The target was a DUF1292 domain-containing protein from Methanobacterium: MDKDEFVEQISKGQENVVGVEFDENEVDVVYDVTDPDTGEYDPLVVIDTANMAHEHKINGKLLSLNFFEDGDLRCARLCLNIDILNDDDLLL

The starting binder was a nanobody of 123 residues: EVQVVESGGGLVQPGGSLRLSCAASGFTFSVSNPIMAWYRQAPGNQHERVAIIFDNGRTKYPDSVKGRFTISRDNAKNTGYLQMNSLKSEDTAVYYCARVTLGPGGPGFDYYWGQGTQVTVSS

Predicted starting complex, target first:
Amino acid sequence: MDKDEFVEQISKGQENVVGVEFDENEVDVVYDVTDPDTGEYDPLVVIDTANMAHEHKINGKLLSLNFFEDGDLRCARLCLNIDILNDDDLLL
Amino acid sequence: EVQVVESGGGLVQPGGSLRLSCAASGFTFSVSNPIMAWYRQAPGNQHERVAIIFDNGRTKYPDSVKGRFTISRDNAKNTGYLQMNSLKSEDTAVYYCARVTLGPGGPGFDYYWGQGTQVTVSS
């Protein structure tokens, strides 16, 4: 799967994906993990993100997972090694 | 060199409308759907984000402009827009477009700012 196809599929299939960036052999995916009622981190979304990151870590694909804030946004940034990604890694 | 240029500002009466445009150029990295945002600054105030559109097309607005302002983009033209309706005197500010990317230097967003376009709402 090429990079443009990957970006389209991951963004289309997940409403809380707010950013995707490719850099050589890496892809960063940013998730909005803000609780719309409180403005803080949504614990269910954070747990779901951490579980997805754990699965990628087991498969040797995960490079990093970091949480950050930008104004009223609470975000998680997942960095993956794209040399070992395939179609089975996409969530639709 | 990355350039971000706003246009479409001007003088308008209360209740009027304006459409701002944001042209971006000079990007050499691969970005499918750019994150774009609009900020405004009145004299003596900090920058306020009035609209953001994410890679997936989802948008967010603060309560102060919700229902009156609409952000959109044309990715083929690498251009963003801000439609401002039902303008009030308190909307008077310099409006800045930002192209927002994921930088290599940290987990957060990197911002590329334009020079701003003045919007004045006055009778």

The site lay mainly across the target's β-strands, where V18, V30, F68, L73 and C75 offered a nonpolar surface among the charged residues E21, D32, D70 and R77. The nanobody's CDR2 ran along the target backbone from E15 to V20, while CDR3 reached across the strands. Numbering is sequential along each chain and follows no antibody scheme. All structures and binding outcomes were computed, and none was measured.

The first design carried T101R and was predicted to outbind the starting nanobody. T101, in CDR3, had made no lasting contact, whereas the longer, positively charged arginine formed a salt bridge with target E21. Binder R49, in the framework, also gained one with target D70. Better pairing with this acidic surface probably explained the gain, and the variant became the working design.

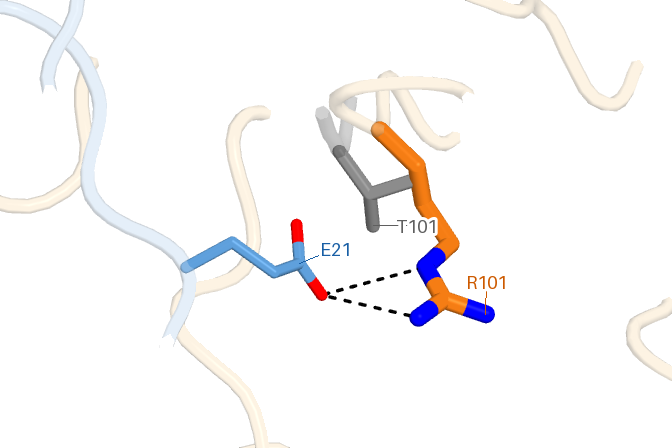
T101R is shown beside target E21, with the old side chain in gray, the new one in orange and the target in blue. Dashes in these pictures mark polar contacts in a single prediction; the discussion ignores those that don't recur across predictions.

The F54M mutation in CDR2 hurt predicted binding. Phenylalanine had rested against both V18 and L73 of the target, but methionine kept only V18. Although binder I35 now touched that valine too, a flexible chain seemed a poor substitute for a broad ring spanning the nonpolar patch.

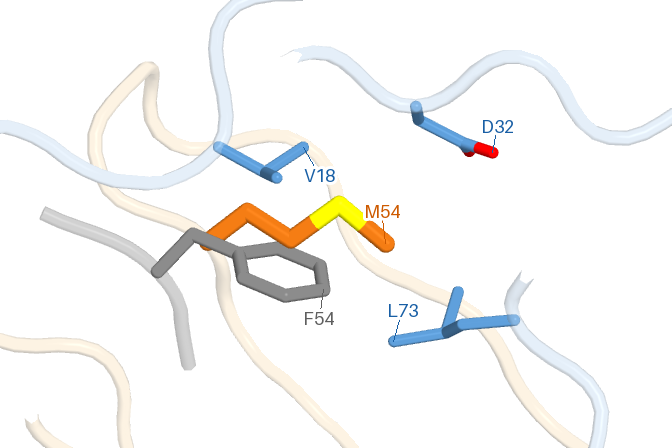
F54M is shown with target V18, D32 and L73.

Next to the working design, a variant with D55N and L102F was predicted to bind worse. Binder D55 had hydrogen-bonded to the backbone of target V20, and binder L102 had nestled among target V20, E21, D28 and V30. The variant could not be placed reliably on the target. The larger ring may have crowded the leucine's site, but the two mutations could not be judged separately.

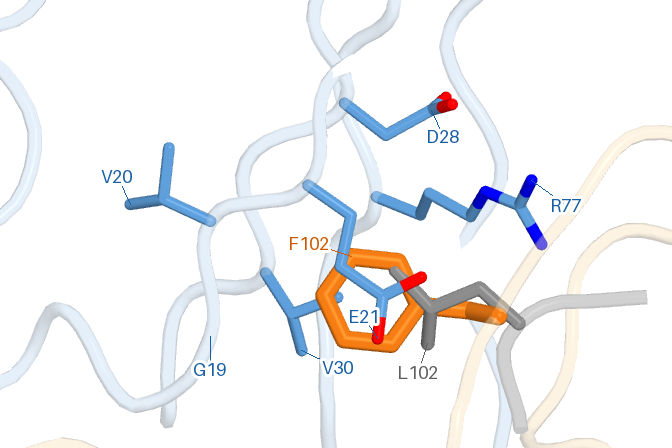
L102F is shown among target V20, E21, D28 and V30.

With Y111N applied, binding was expected to fall sharply. This CDR3 tyrosine had formed a hydrogen bond with target D70, and no dependable arrangement of the complex emerged without it. Asparagine can also donate hydrogen bonds, but it was probably too short to reach the same carboxylate.

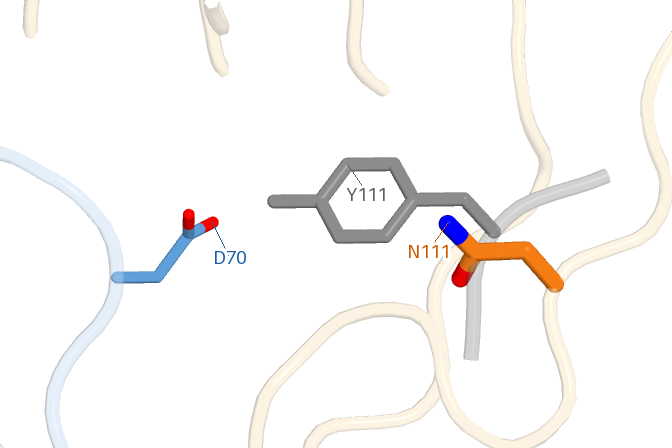
Y111N is shown beside target D70.

The G103Y design was compared with the working design, and its computed binding was worse. The CDR3 glycine had hydrogen-bonded to target R77 through its backbone. A bulky ring may have obstructed that close approach, although the variant's position was too uncertain to show this.

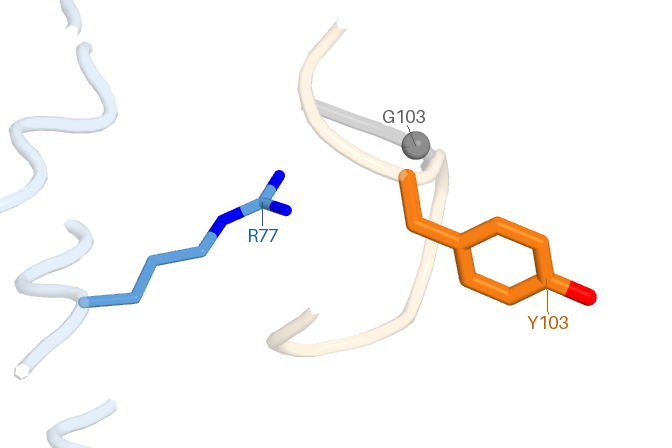
G103Y is shown beside target R77.

The binder with P107F was predicted to match the working design. Phenylalanine lay against target N66 and F68, as the CDR3 proline had, but gave up a backbone hydrogen bond to target R77. Binder G106 switched its own backbone bond from target R77 to N66, and binder L102 came into contact with the arginine. The loop appeared to trade contacts evenly, and the mutation was not kept.

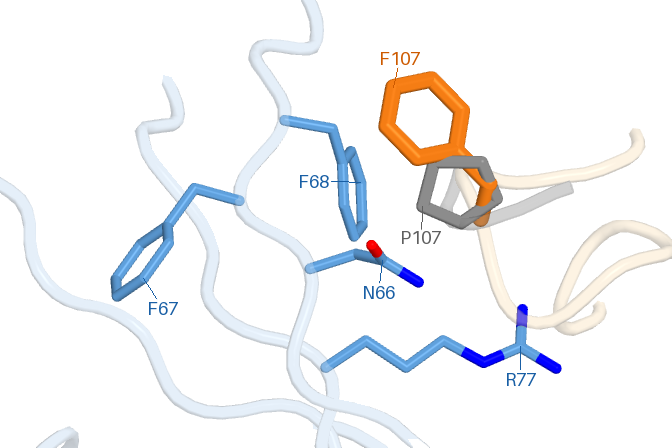
P107F is shown with target N66, F67, F68 and R77.

Together, D55T and Y111V weakened modelled binding. They removed side chains that had hydrogen-bonded to the target's V20 backbone and to D70, respectively, and the resulting complex was poorly defined. Valine cannot replace a tyrosine hydroxyl, so the result agreed with Y111N, though the threonine's share remained unknown.

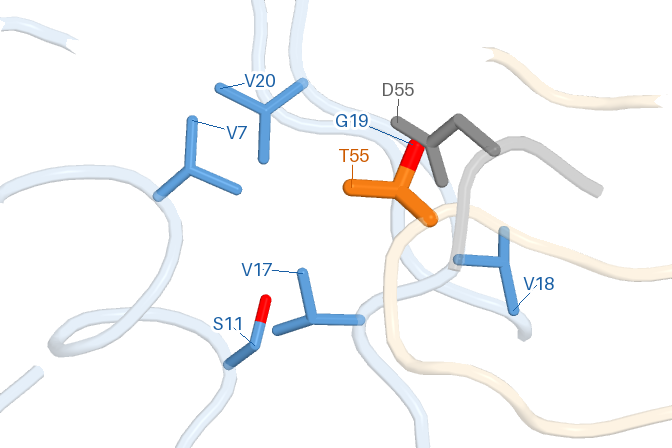
D55T is shown with target V17, V18, G19 and V20.

Relative to the working design, the F54P variant was predicted to bind far worse. Proline removed the ring that had covered target V18 and L73, and no trustworthy binding geometry was found. Because proline also restricts the backbone and lacks an amide hydrogen, it may have distorted CDR2, which would explain a heavier penalty than methionine's.

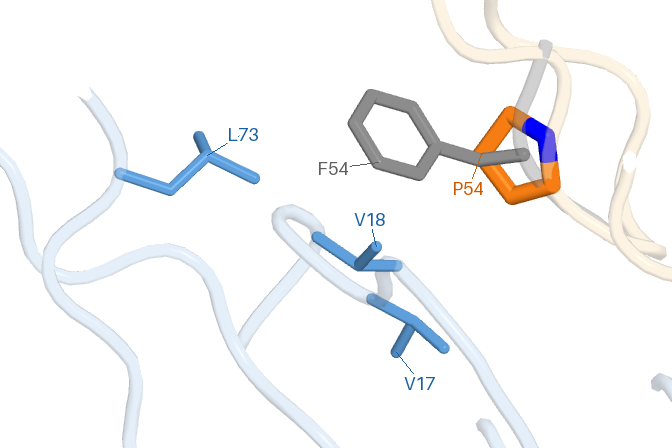
F54P is shown with target V17, V18 and L73.

With L102W in place, expected binding was greatly reduced. Leucine had fitted between target V20, E21, D28 and V30 while its backbone hydrogen-bonded to E21. The tryptophan variant had no convincing placement. Taken with the earlier design containing L102F, this suggested a space too confined for an aromatic side chain.

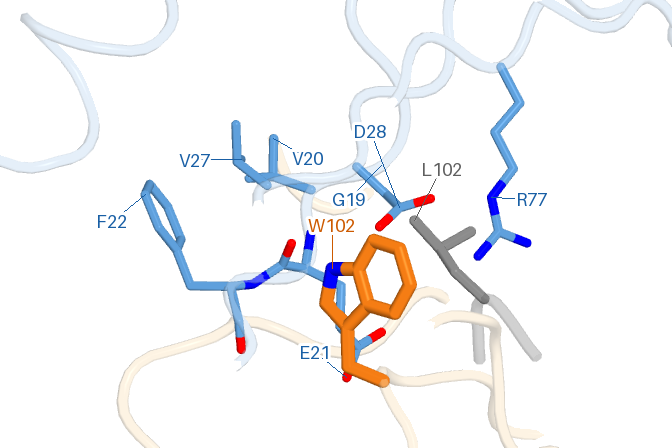
L102W is laid onto the earlier design's pose, near target V20, E21, D28 and R77.

A design combining D55V and G103A was set against the working design, and its predicted binding was better. In CDR2, valine gave up the aspartate's bond to target V20, but lay along target V17, V18 and G19 and paired backbone to backbone with V18. In CDR3, alanine preserved the backbone bond to target R77. Binder N56 gained a bond to the backbone of target E15 and binder L102 reached target G19, while binder R49 lost its salt bridge to target D70.

Valine favors extended backbones and plausibly suited this nonpolar stretch better than a carboxylate, though neither mutation was tried alone. Both joined T101R in the working design.

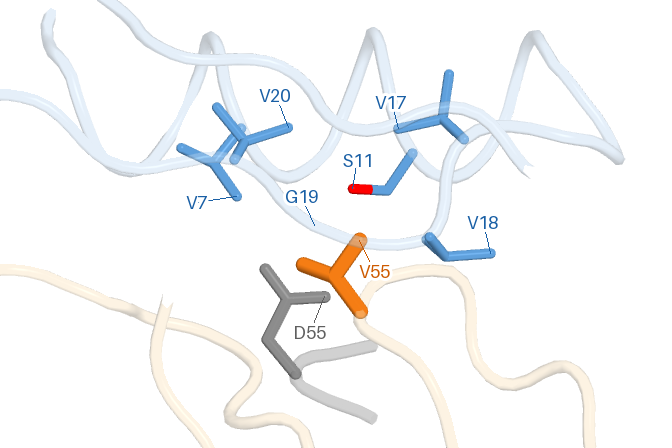
D55V is shown with target V17, V18, G19 and V20.

The binder with G108A was computed to be about level with the working design. The CDR3 glycine's backbone had hydrogen-bonded to target R77, whereas alanine only grazed target F68 and R77. That bond seemed dispensable, but the methyl group brought no evident benefit, and glycine stayed.

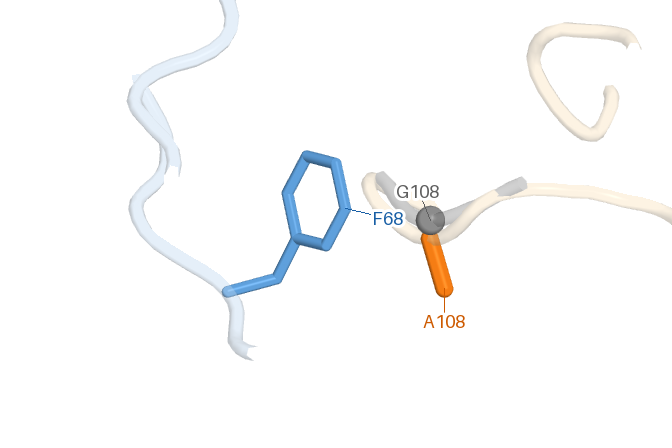
G108A is shown beside target F68.

The pair V31D and P107D hurt predicted binding. In CDR1, V31 had only brushed target V20 and E21, and aspartate found no stable partner. Binder D107 still touched target F68 but lost the proline's contact with N66 and backbone bond to R77, and binder G108 also let go of that arginine. Added negative charge probably sat badly against an acidic target, although either mutation could have been responsible.

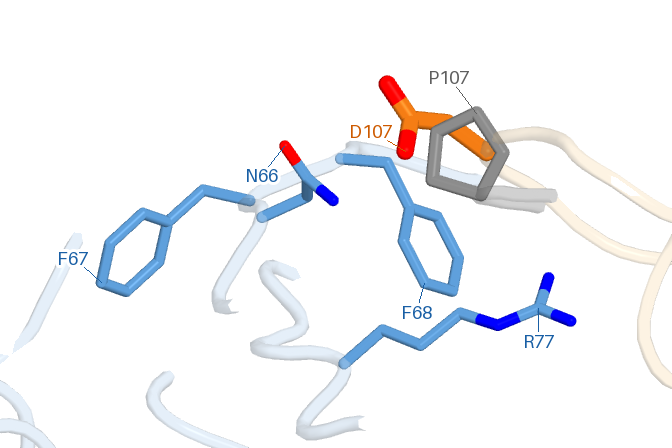
P107D is shown with target N66, F67, F68 and R77.

Beside the working design, a variant with R58G and P107F was predicted to bind about equally well. Glycine removed a hydrogen bond from CDR2 to the backbone of target E15. Phenylalanine spread across target N66, F67 and F68, again without the proline's bond to R77. Since P107F had earlier been neutral alone, binder R58 appeared to contribute little. Neither mutation was carried forward.

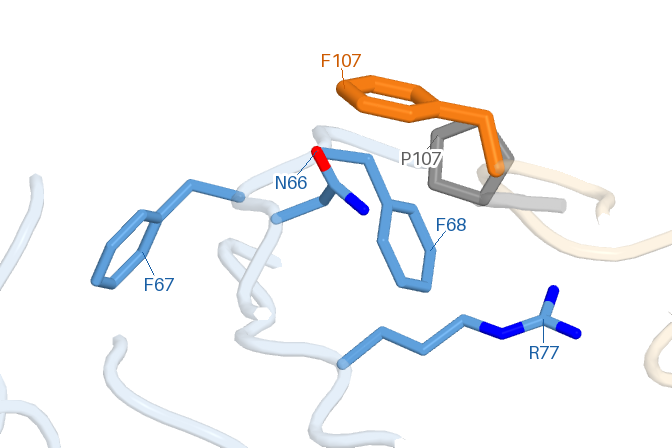
P107F is shown near target N66, F67, F68 and R77.

With P107N and F109W applied to CDR3, binding was expected to be maintained. Asparagine kept the contact with target N66 but not those with F68 and R77. Binder F109 had lain against target V30, F68, D70 and C75; tryptophan retained V30 and F68, reached L73 and hydrogen-bonded to D70. This patch apparently had room for a larger ring, though a gain at one position might have masked a loss at the other. The working design was unchanged.

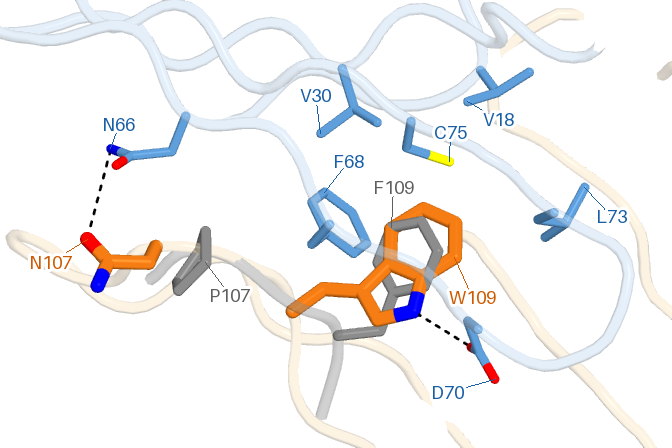
F109W and P107N are shown with target V30, N66, F68, D70 and L73.

When a design with L102N and G106A was weighed against the working design, its modelled binding was worse. Asparagine hydrogen-bonded to target R77 but lost the leucine's contacts with G19, D28 and V30. Binder A106 also bonded to that arginine through its backbone, while binder P107 withdrew from target N66 and F68. The new polar bonds seemingly failed to repay the lost packing, though neither mutation's effect was isolated.

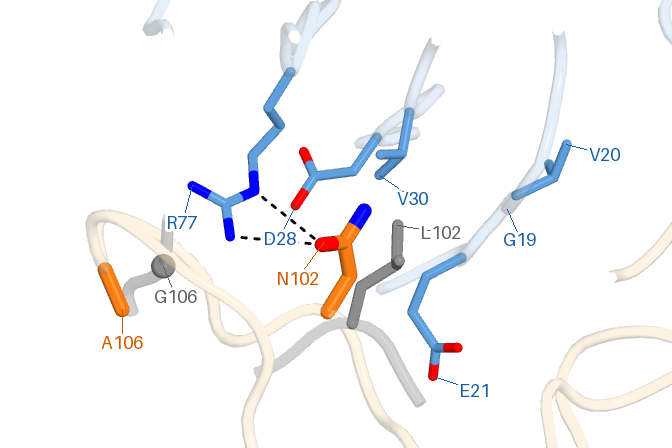
L102N and G106A are shown with target G19, E21, D28, V30 and R77.

The binder with N56S was predicted to outbind the working design. The CDR2 asparagine had touched target S11 and hydrogen-bonded to the backbone of Q14, E15 and V17. Serine kept the bonds to target E15 and V17, settled against both, and added a main-chain pairing with V17. Binder I35 also met target V18 and G19, although binder V55 and R58 lost their contacts with target V17 and E15, respectively. The shorter side chain probably let the backbones approach more closely, and N56S entered the working design.

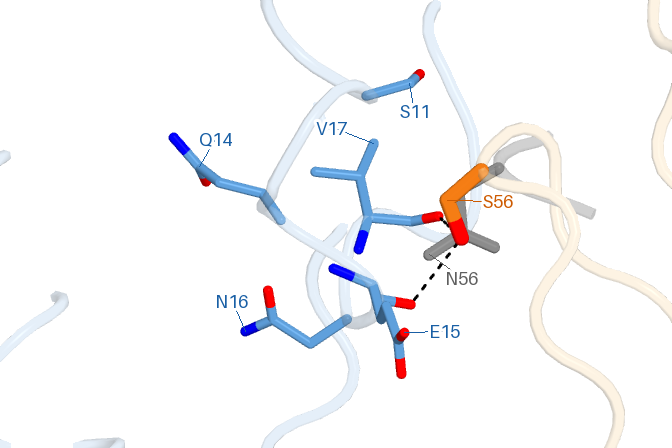
N56S is shown with target S11, Q14, E15 and V17.

The combination of F109D and Y111T severely hurt predicted binding. Binder F109 had covered target V18, V30, F68, D70 and C75, and binder Y111 had leaned on and hydrogen-bonded to D70. Neither replacement held a steady contact. The nanobody shifted, bringing its R101 close to the like charge of target R77. Losing both rings while introducing a carboxylate near target D70 probably unseated CDR3, and the mutations were left out.

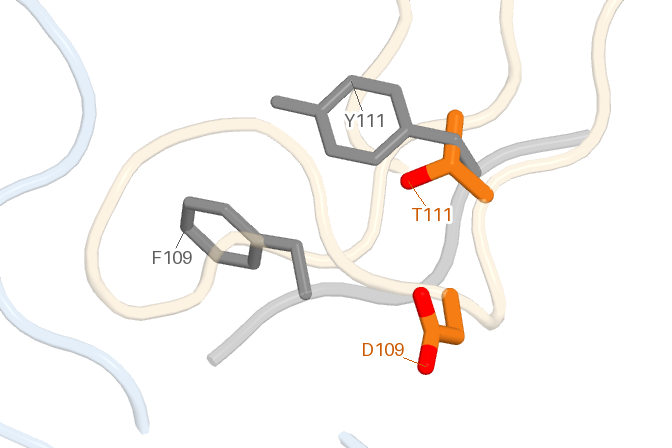
F109D and Y111T are shown with the old binder laid onto the new pose.

The best design overall carried T101R, D55V, G103A and N56S. Its interface was modelled with confidence, and it was predicted to bind far better than the starting nanobody. Its sequence was: EVQVVESGGGLVQPGGSLRLSCAASGFTFSVSNPIMAWYRQAPGNQHERVAIIFVSGRTKYPDSVKGRFTISRDNAKNTGYLQMNSLKSEDTAVYYCARVRLAPGGPGFDYYWGQGTQVTVSS

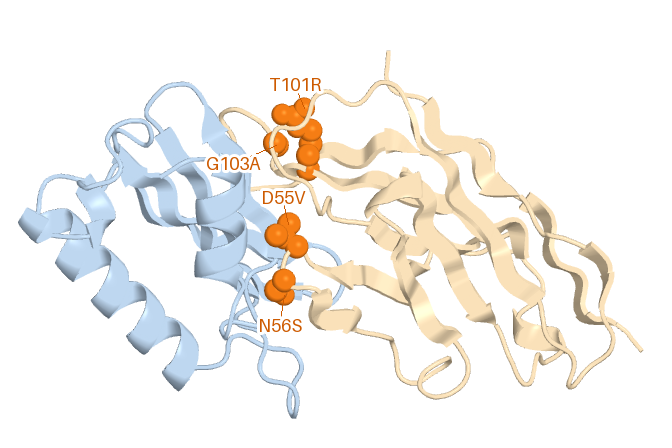
The whole final complex is shown with the target in pale blue, the binder in pale orange and the side chains that differ from the start as orange spheres.

The predictions favored a binder that covered the target's nonpolar strands and followed its exposed backbone. In CDR2, that meant an aromatic ring at position 54 over target V18 and L73, valine at 55 along target V18 and G19, and a small hydrogen-bonding serine at 56 beside target E15 and V17. In CDR3, it meant arginine at 101 opposite target E21, leucine at 102, a small residue at 103 near target R77, an aromatic ring at 109 over target V30 and F68, and tyrosine at 111 reaching target D70. The evidence for positions 55 and 109 came only from paired mutations.

Binder positions 58, 107 and 108 tolerated some change without predicted gain. The predictions disfavored methionine and especially proline at 54, large rings at 102 or 103, and short replacements for Y111. They also went against designs that put a polar residue at 102 or brought aspartates to this already acidic target at 31, 107 or 109.